# Mutating a minibinder against a phage virion morphogenesis protein

The target, a phage virion morphogenesis protein from Nostocales: MTELIISIDDLLARAELREIESRIKNLRPAFASMGEFMMRRIDDNFRGQHDPDFVAWAPLSAAYRKRKKGTKILTESGRLRSSITYLATTVSVTVGTNTKYARAHQLGYSKRNLPARPYMGASAQDEEELGKILLDYLGGNP

The starting binder, 76 residues long: MSFSPAWSFNGDIFVKQLAMIQEELEKLLEEAEEEGDEEEKRRARRLLKLLKKAIAEITEEELMRSQREAADDEDD

A model of the two together, with the target as the first chain:
């Protein structure tokens, strides 16, 4: 079991009670920072051509390439990449997109010989970094 | 605001962290009841109230998200 343990002593070593109080009142900045982090990670996945766990994407099949021109493939990938955004609230953050083909790229589409090329998701290392973002927000980060 | 695909932060982890802080703060307040700075005790009680509120709100959001995901599944 992974423990992201934040004790009250850890917080008091970083911040006064009134500062912690004000941050607990509004958690949206922490969630926004998490969203920004995940958008960078997803962009890295596109640049590196790998899934969230750094496993290389499968190459596009010859059958798929016969159906689509290379310039269209590049344009659709660029539109997908630029369409990703986040929505942060006081209680959550969600990163996502609803661009055409977004789901098929993530999950694959065997009827069109399109292998999965996942970009959306968090690795175990990403989850550790998200926990640090929370701690830095609650305890104050210079 | 319907994303597909999407990633959402797992609020249950956050709630667990906040609940641990809440328990520690409750213990500190119990230990301070017989003595201690009244100003610090008032601040600690305010923080405790805010922690309970945040836990409840995030827990409710996680439940609502889980219900939305279940409703999106086929029942067949």
């Amino acid at each position: 079991m992974t423990e992201l343990i934040i004790s009250i002593d850890d917080l008091l070593a970083r911040a006064e009670l009134r500062e912690i109080e004000s941050r607990i009142k509004n958690l949206r900045p922490a969630f926004a920072s998490m969203g920004e982090f995940m958008m960078r990670r997803i962009d890295d996945n596109f640049r590196g051509q790998h899934d969230p766990d750094f496993v290389a994407w499968a190459p596009l099949s010859a059958a798929y390439r016969k159906r689509k021109k290379g310039t269209k493939i590049l344009t659709e990938s660029g539109r997908l990449r630029s369409s990703i955004t986040y929505l942060a609230t006081t209680v959550s953050v969600t990163v996502g997109t609803n661009t055409k083909y977004a789901r098929a790229h993530q999950l694959g589409y065997s009827k069109r010989n399109l292998p999965a090329r996942p970009y959306m998701g968090a690795s175990a290392q990403d989850e550790e970094e998200l926990g640090k973002i929370l701690l830095d927000y609650l305890g104050g980060n210079p | 605001m319907s994303f597909s695909p999407a990633w959402s932060f797992n609020g249950d982890i956050f709630v667990k962290q906040l609940a641990m802080i809440q328990e520690e703060l409750e213990k500190l307040l119990e230990e301070a009841e017989e003595e201690g700075d009244e100003e610090e005790k008032r601040r600690a009680r305010r923080l405790l109230k805010l922690l309970k509120k945040a836990i409840a709100e995030i827990t409710e959001e996680e439940l609502m998200r889980s219900q939305r995901e279940a409703a999106d599944d086929e029942d067949d």

The site combines a strand edge with several helices. A short binder strand and its flanking loops pair with the backbone of target V93, V95 and T97, placing side chains against hydrophobic residues such as target M34, M38 and L130. The binder's first helix reaches target I8, and its second runs past target I20 and I24 to V91.

Nothing here is measured in a lab: both the structures and the effects of mutations are computed. Each mutant is compared with the parent, the best design so far. Residues are the binder's unless assigned to the target.

## L47H and E61I

Q: Which is predicted to bind more tightly, the parent or a mutant with L to H at position 47 and E to I at position 61?

A: The parent, by far. In the second helix, L47 rests against target I20, whereas the more polar histidine finds no lasting partner. I61 only grazes target V91, which the glutamate packs against, and the binder shifts. Either mutation could be responsible.

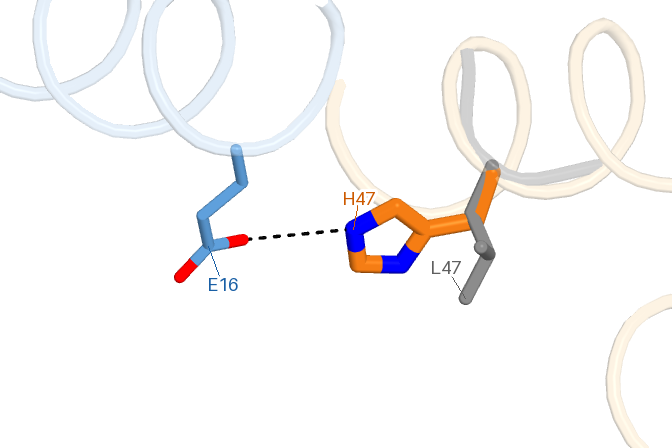
L47H near target E16, with the old side chain gray, the new one orange and target residues blue. The close-ups each come from a single predicted structure, whose polar contacts are dashed; some don't hold up in repeat predictions, and the text doesn't count them.

## S4K

Q: Would you expect S to K at position 4 to destabilise the complex?

A: Yes, it is predicted to be less stable. Lysine keeps the strand's backbone pairing with target T97 and adds a backbone hydrogen bond to target N98, but loses serine's bond to target R103. A positive charge near that arginine may be unwelcome.

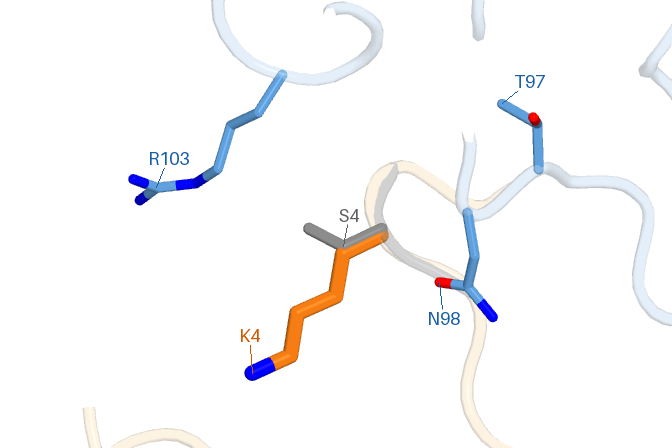
S4K beside target T97, N98 and R103.

## E61A

Q: If we change E to A at position 61, do we lose affinity?

A: Yes, predicted affinity falls. Both side chains touch target V91, so the contacts don't explain the loss.

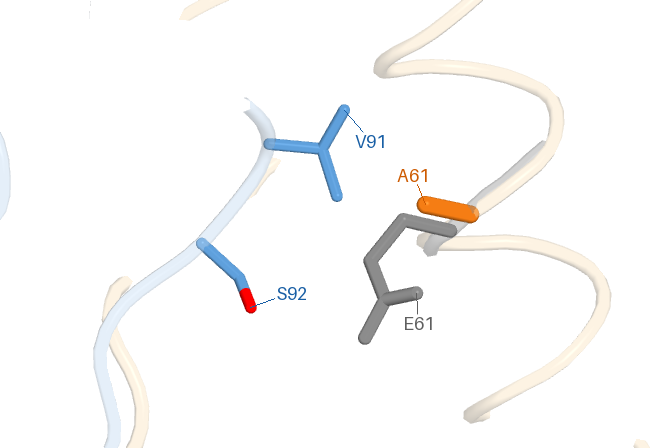
E61A beside target V91 and S92.

## L18I

Q: Any binding benefit from L to I at position 18?

A: None, it is a large predicted liability. L18, in the first helix, only brushes target I24 and L138, yet the mutant cannot be placed reliably on the target. Isoleucine branches close to the backbone and may disturb the binder's own helix.

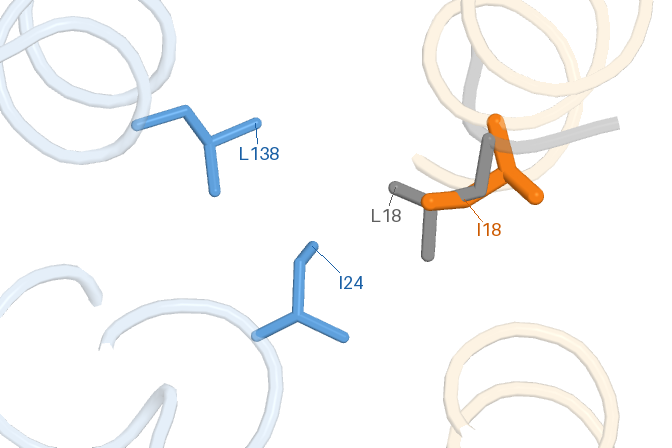
L18I on the parent's pose, near target I24 and L138.

## I58A

Q: Compare I to A at position 58 with the parent: which binds more tightly?

A: The parent, by a wide predicted margin. I58 leans on target V91 from the second helix, and with alanine the binding arrangement becomes uncertain. A methyl group is probably too small to hold this contact.

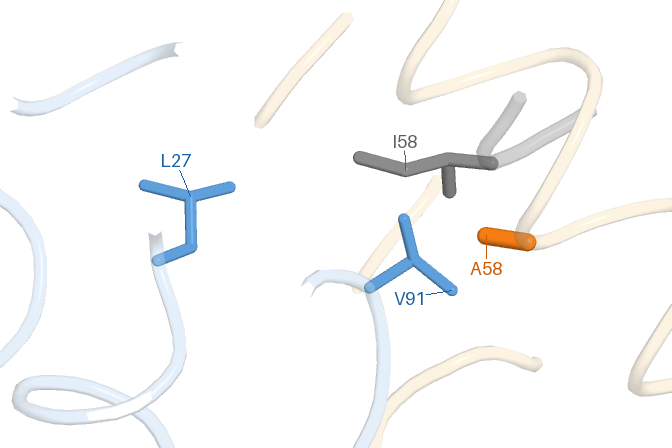
I58A near target L27 and V91.

## W7L and E57L

Q: Would W to L at position 7, with E to L at position 57, destabilise the complex?

A: Yes, severely, according to the prediction. L7 keeps the backbone pairing with target V95 but loses tryptophan's packing against target V95, A122 and L130. L57 meets target E21 and I24, whereas the glutamate skims target V91. An underfilled pocket at position 7 is plausible, though neither mutation is tested alone.

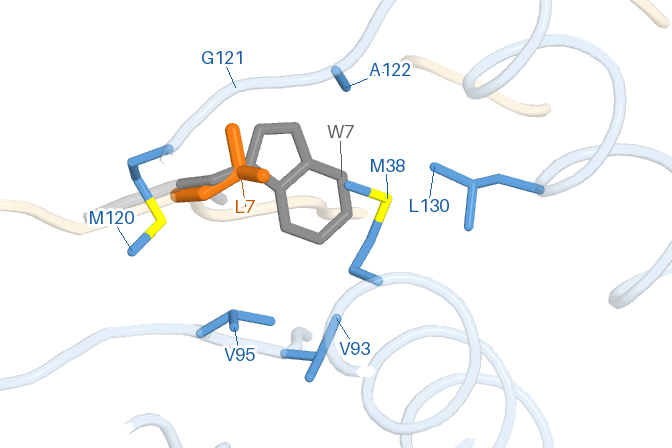
W7L among target M38, V95, M120, A122 and L130.

## F9I

Q: Does F to I at position 9 cost affinity?

A: No, predicted affinity rises. This loop residue keeps its backbone bond to target V93 and its contacts with target M34 and L130, while trading packing on target F31 for V93. The compact, branched side chain may fit better beside the strand. This mutant becomes the parent.

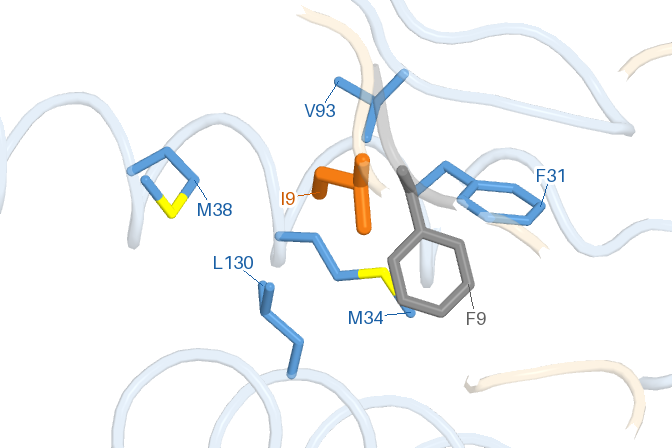
F9I among target F31, M34, V93 and L130.

## E61K

Q: Is there any binding benefit from E to K at position 61?

A: None, predicted binding is much weaker. Lysine stays against target V91 and hydrogen-bonds to target T90, but leaves target S92. Elsewhere, S4 and S8 lose bonds to target N98 and T94. The charge reversal may unsettle the strand indirectly.

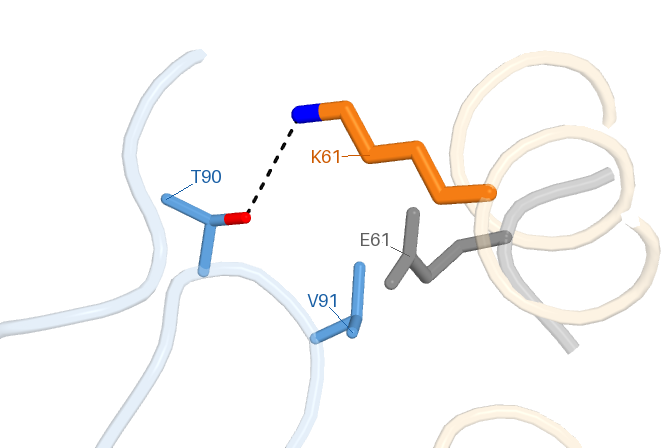
E61K beside target T90 and V91.

## F3N and M20I

Q: Which binds more tightly, the parent or a mutant with F to N at position 3 and M to I at position 20?

A: The parent is predicted to. The F3 ring lies across target T85 and T94 through T97, while asparagine merely grazes target R103. I20 gives up methionine's contact with target I8, and S4 unpairs from target T97. Both mutations remove packing, so either may contribute.

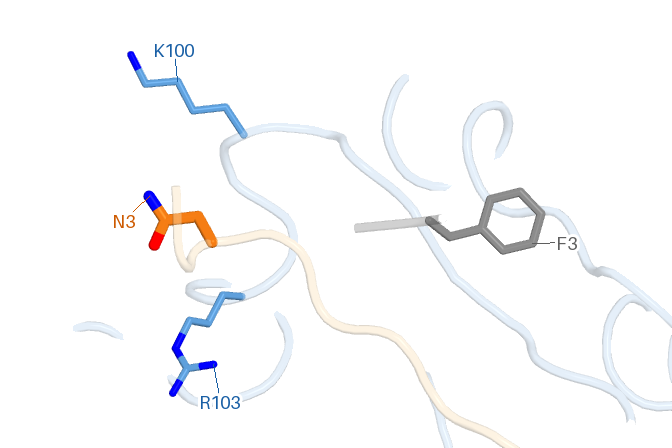
F3N near target K100 and R103.

## F3I

Q: Should we expect F to I at position 3 to destabilise the complex?

A: Yes, modelled stability drops. Isoleucine touches target T85, Y86 and G96 but misses T94, V95 and T97. A broad ring seems better suited to covering this strand surface.

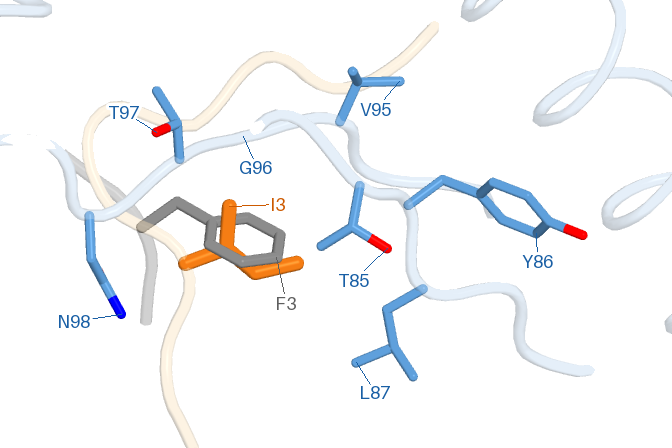
F3I beside target T85, Y86, G96 and T97.

## I58F

Q: If we change I to F at position 58, do we lose affinity?

A: Yes, predicted affinity falls sharply. The ring keeps target V91 and reaches target L27, but S4 and S8 lose hydrogen bonds to target N98 and T94. The extra bulk may fit poorly despite the added contact.

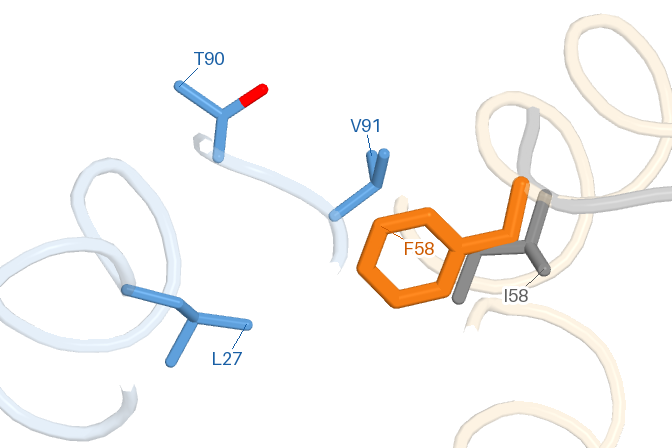
I58F beside target L27, T90 and V91.

## P5F and Q17V

Q: Any binding benefit from P to F at position 5 with Q to V at position 17?

A: Yes, a predicted benefit. F5 retains proline's contacts with target A102, R103, Q106 and M120, and adds packing and a backbone hydrogen bond with target T97. Unlike proline, it has a backbone NH to offer a neighbouring strand. V17 stays on target G131 and swaps target L135 for L134. The credit cannot be divided, and both mutations join F9I in the parent.

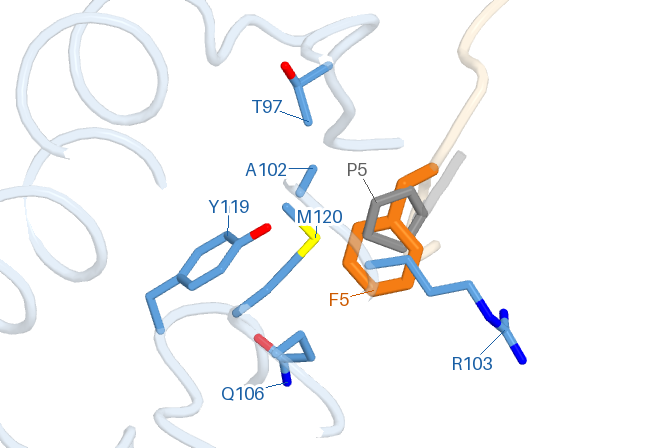
P5F among target T97, A102, R103, Q106 and M120.

## F14Y and E61L

Q: Set F to Y at position 14 plus E to L at position 61 against the parent: which binds more tightly?

A: The parent, with far stronger predicted binding. Y14 keeps target F31 and M34 but loses L130 and L134, while L61 still touches target V91. The hydroxyl may suit this hydrophobic patch poorly, but losing E61 could also explain the result.

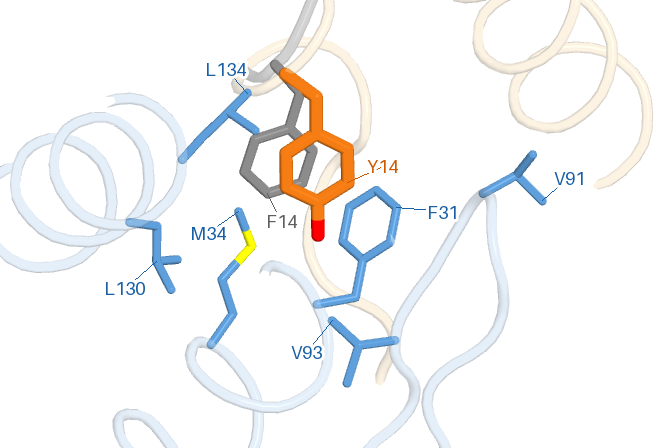
F14Y among target F31, M34, L130 and L134.

## S2P and L25G

Q: Would S to P at position 2, with L to G at position 25, destabilise the complex?

A: No, predicted stability stays about the same. Proline loses serine's backbone bond to target N98, and position 25 has no consistent target partner either way. New contacts, such as F3 with target Y86, may compensate. The parent is retained.

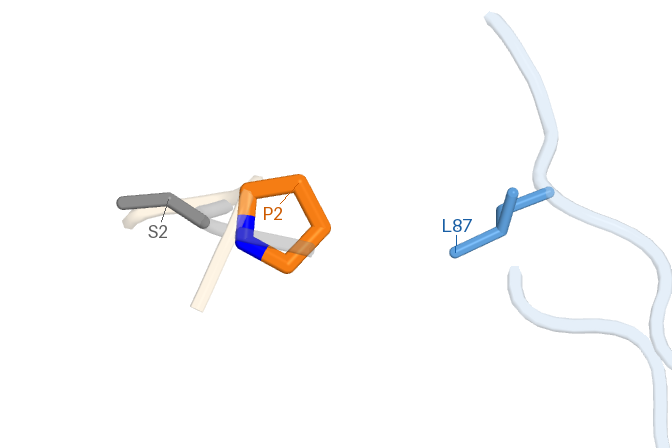
S2P near target L87.

## E24D

Q: Do we lose affinity with E to D at position 24?

A: No, predicted affinity is roughly kept. The shorter acid still touches target I8, bonds to its backbone and reaches target S7, while L47 and L50 lose target I20 and I24. These changes may cancel, and the mutation is not carried forward.

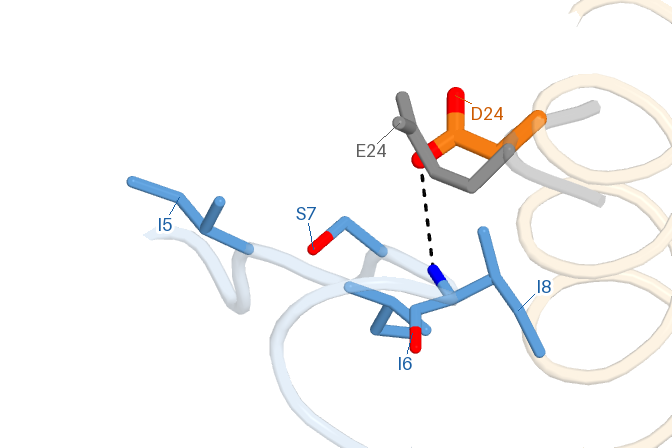
E24D beside target I5, I6, S7 and I8.

## W7K and F14M

Q: Does binding benefit from W to K at position 7 with F to M at position 14?

A: No, the pair is a predicted liability. K7 keeps the backbone pairing and touches target M120, but loses packing on target M38, V95, G121 and A122. M14 loses target L130. A charged chain probably replaces tryptophan poorly here, although methionine may share the blame.

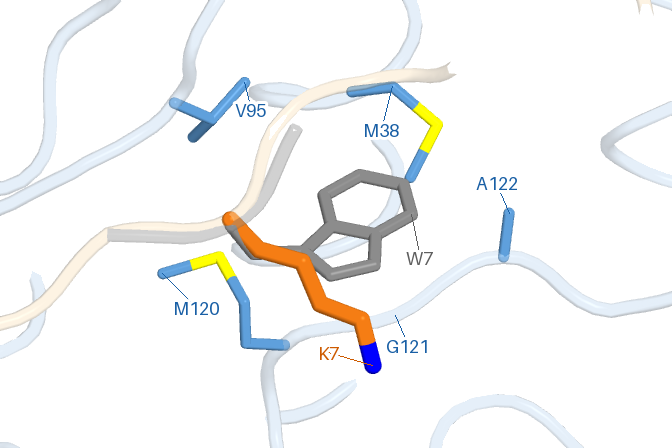
W7K among target M38, V95, M120, G121 and A122.

## I58F alongside F5 and V17

Q: Which binds more tightly, the current parent or its mutant with I to F at position 58?

A: The parent, by a large computed margin. F58 still meets target V91, but I9 loses target M38 and F14 loses target L130. As before, the ring may be too bulky.

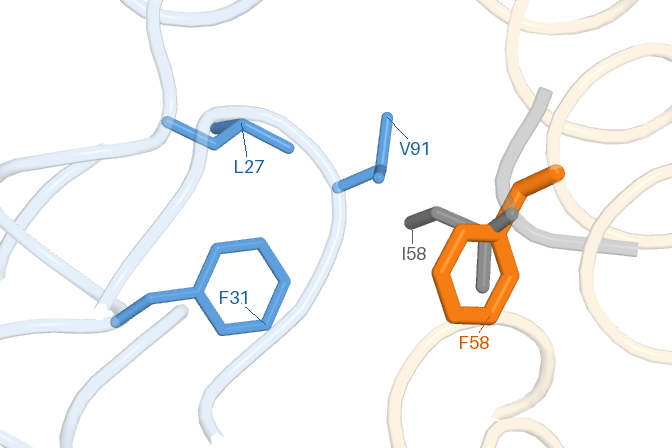
I58F near target L27, F31 and V91.

## What this target wants

The best design carries F9I, P5F and Q17V, and is predicted to bind better than the start: MSFSFAWSINGDIFVKVLAMIQEELEKLLEEAEEEGDEEEKRRARRLLKLLKKAIAEITEEELMRSQREAADDEDD

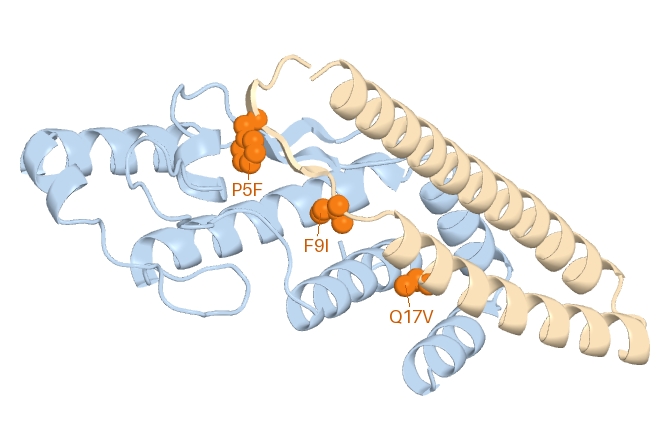
The final complex, with the target pale blue, the binder pale orange and the mutated side chains as orange spheres.

The predictions favor backbone pairing with target V93, V95 and T97, backed by hydrophobic side chains: a flat ring at binder position 3, isoleucine over phenylalanine at 9, and probably tryptophan at 7 and phenylalanine at 14, both changed only in double mutants. F5 and V17 are favored as a pair, and serine beats lysine at 4.

In the helices, they favor leucine at 18, a mid-sized isoleucine at 58 against target V91, glutamate at 61 and, less certainly, leucine at 47. They argue against shrinking or enlarging I58, replacing E61, or putting polar groups into hydrophobic contacts. Positions 2, 24 and 25 tolerate the changes tried, with no predicted gain.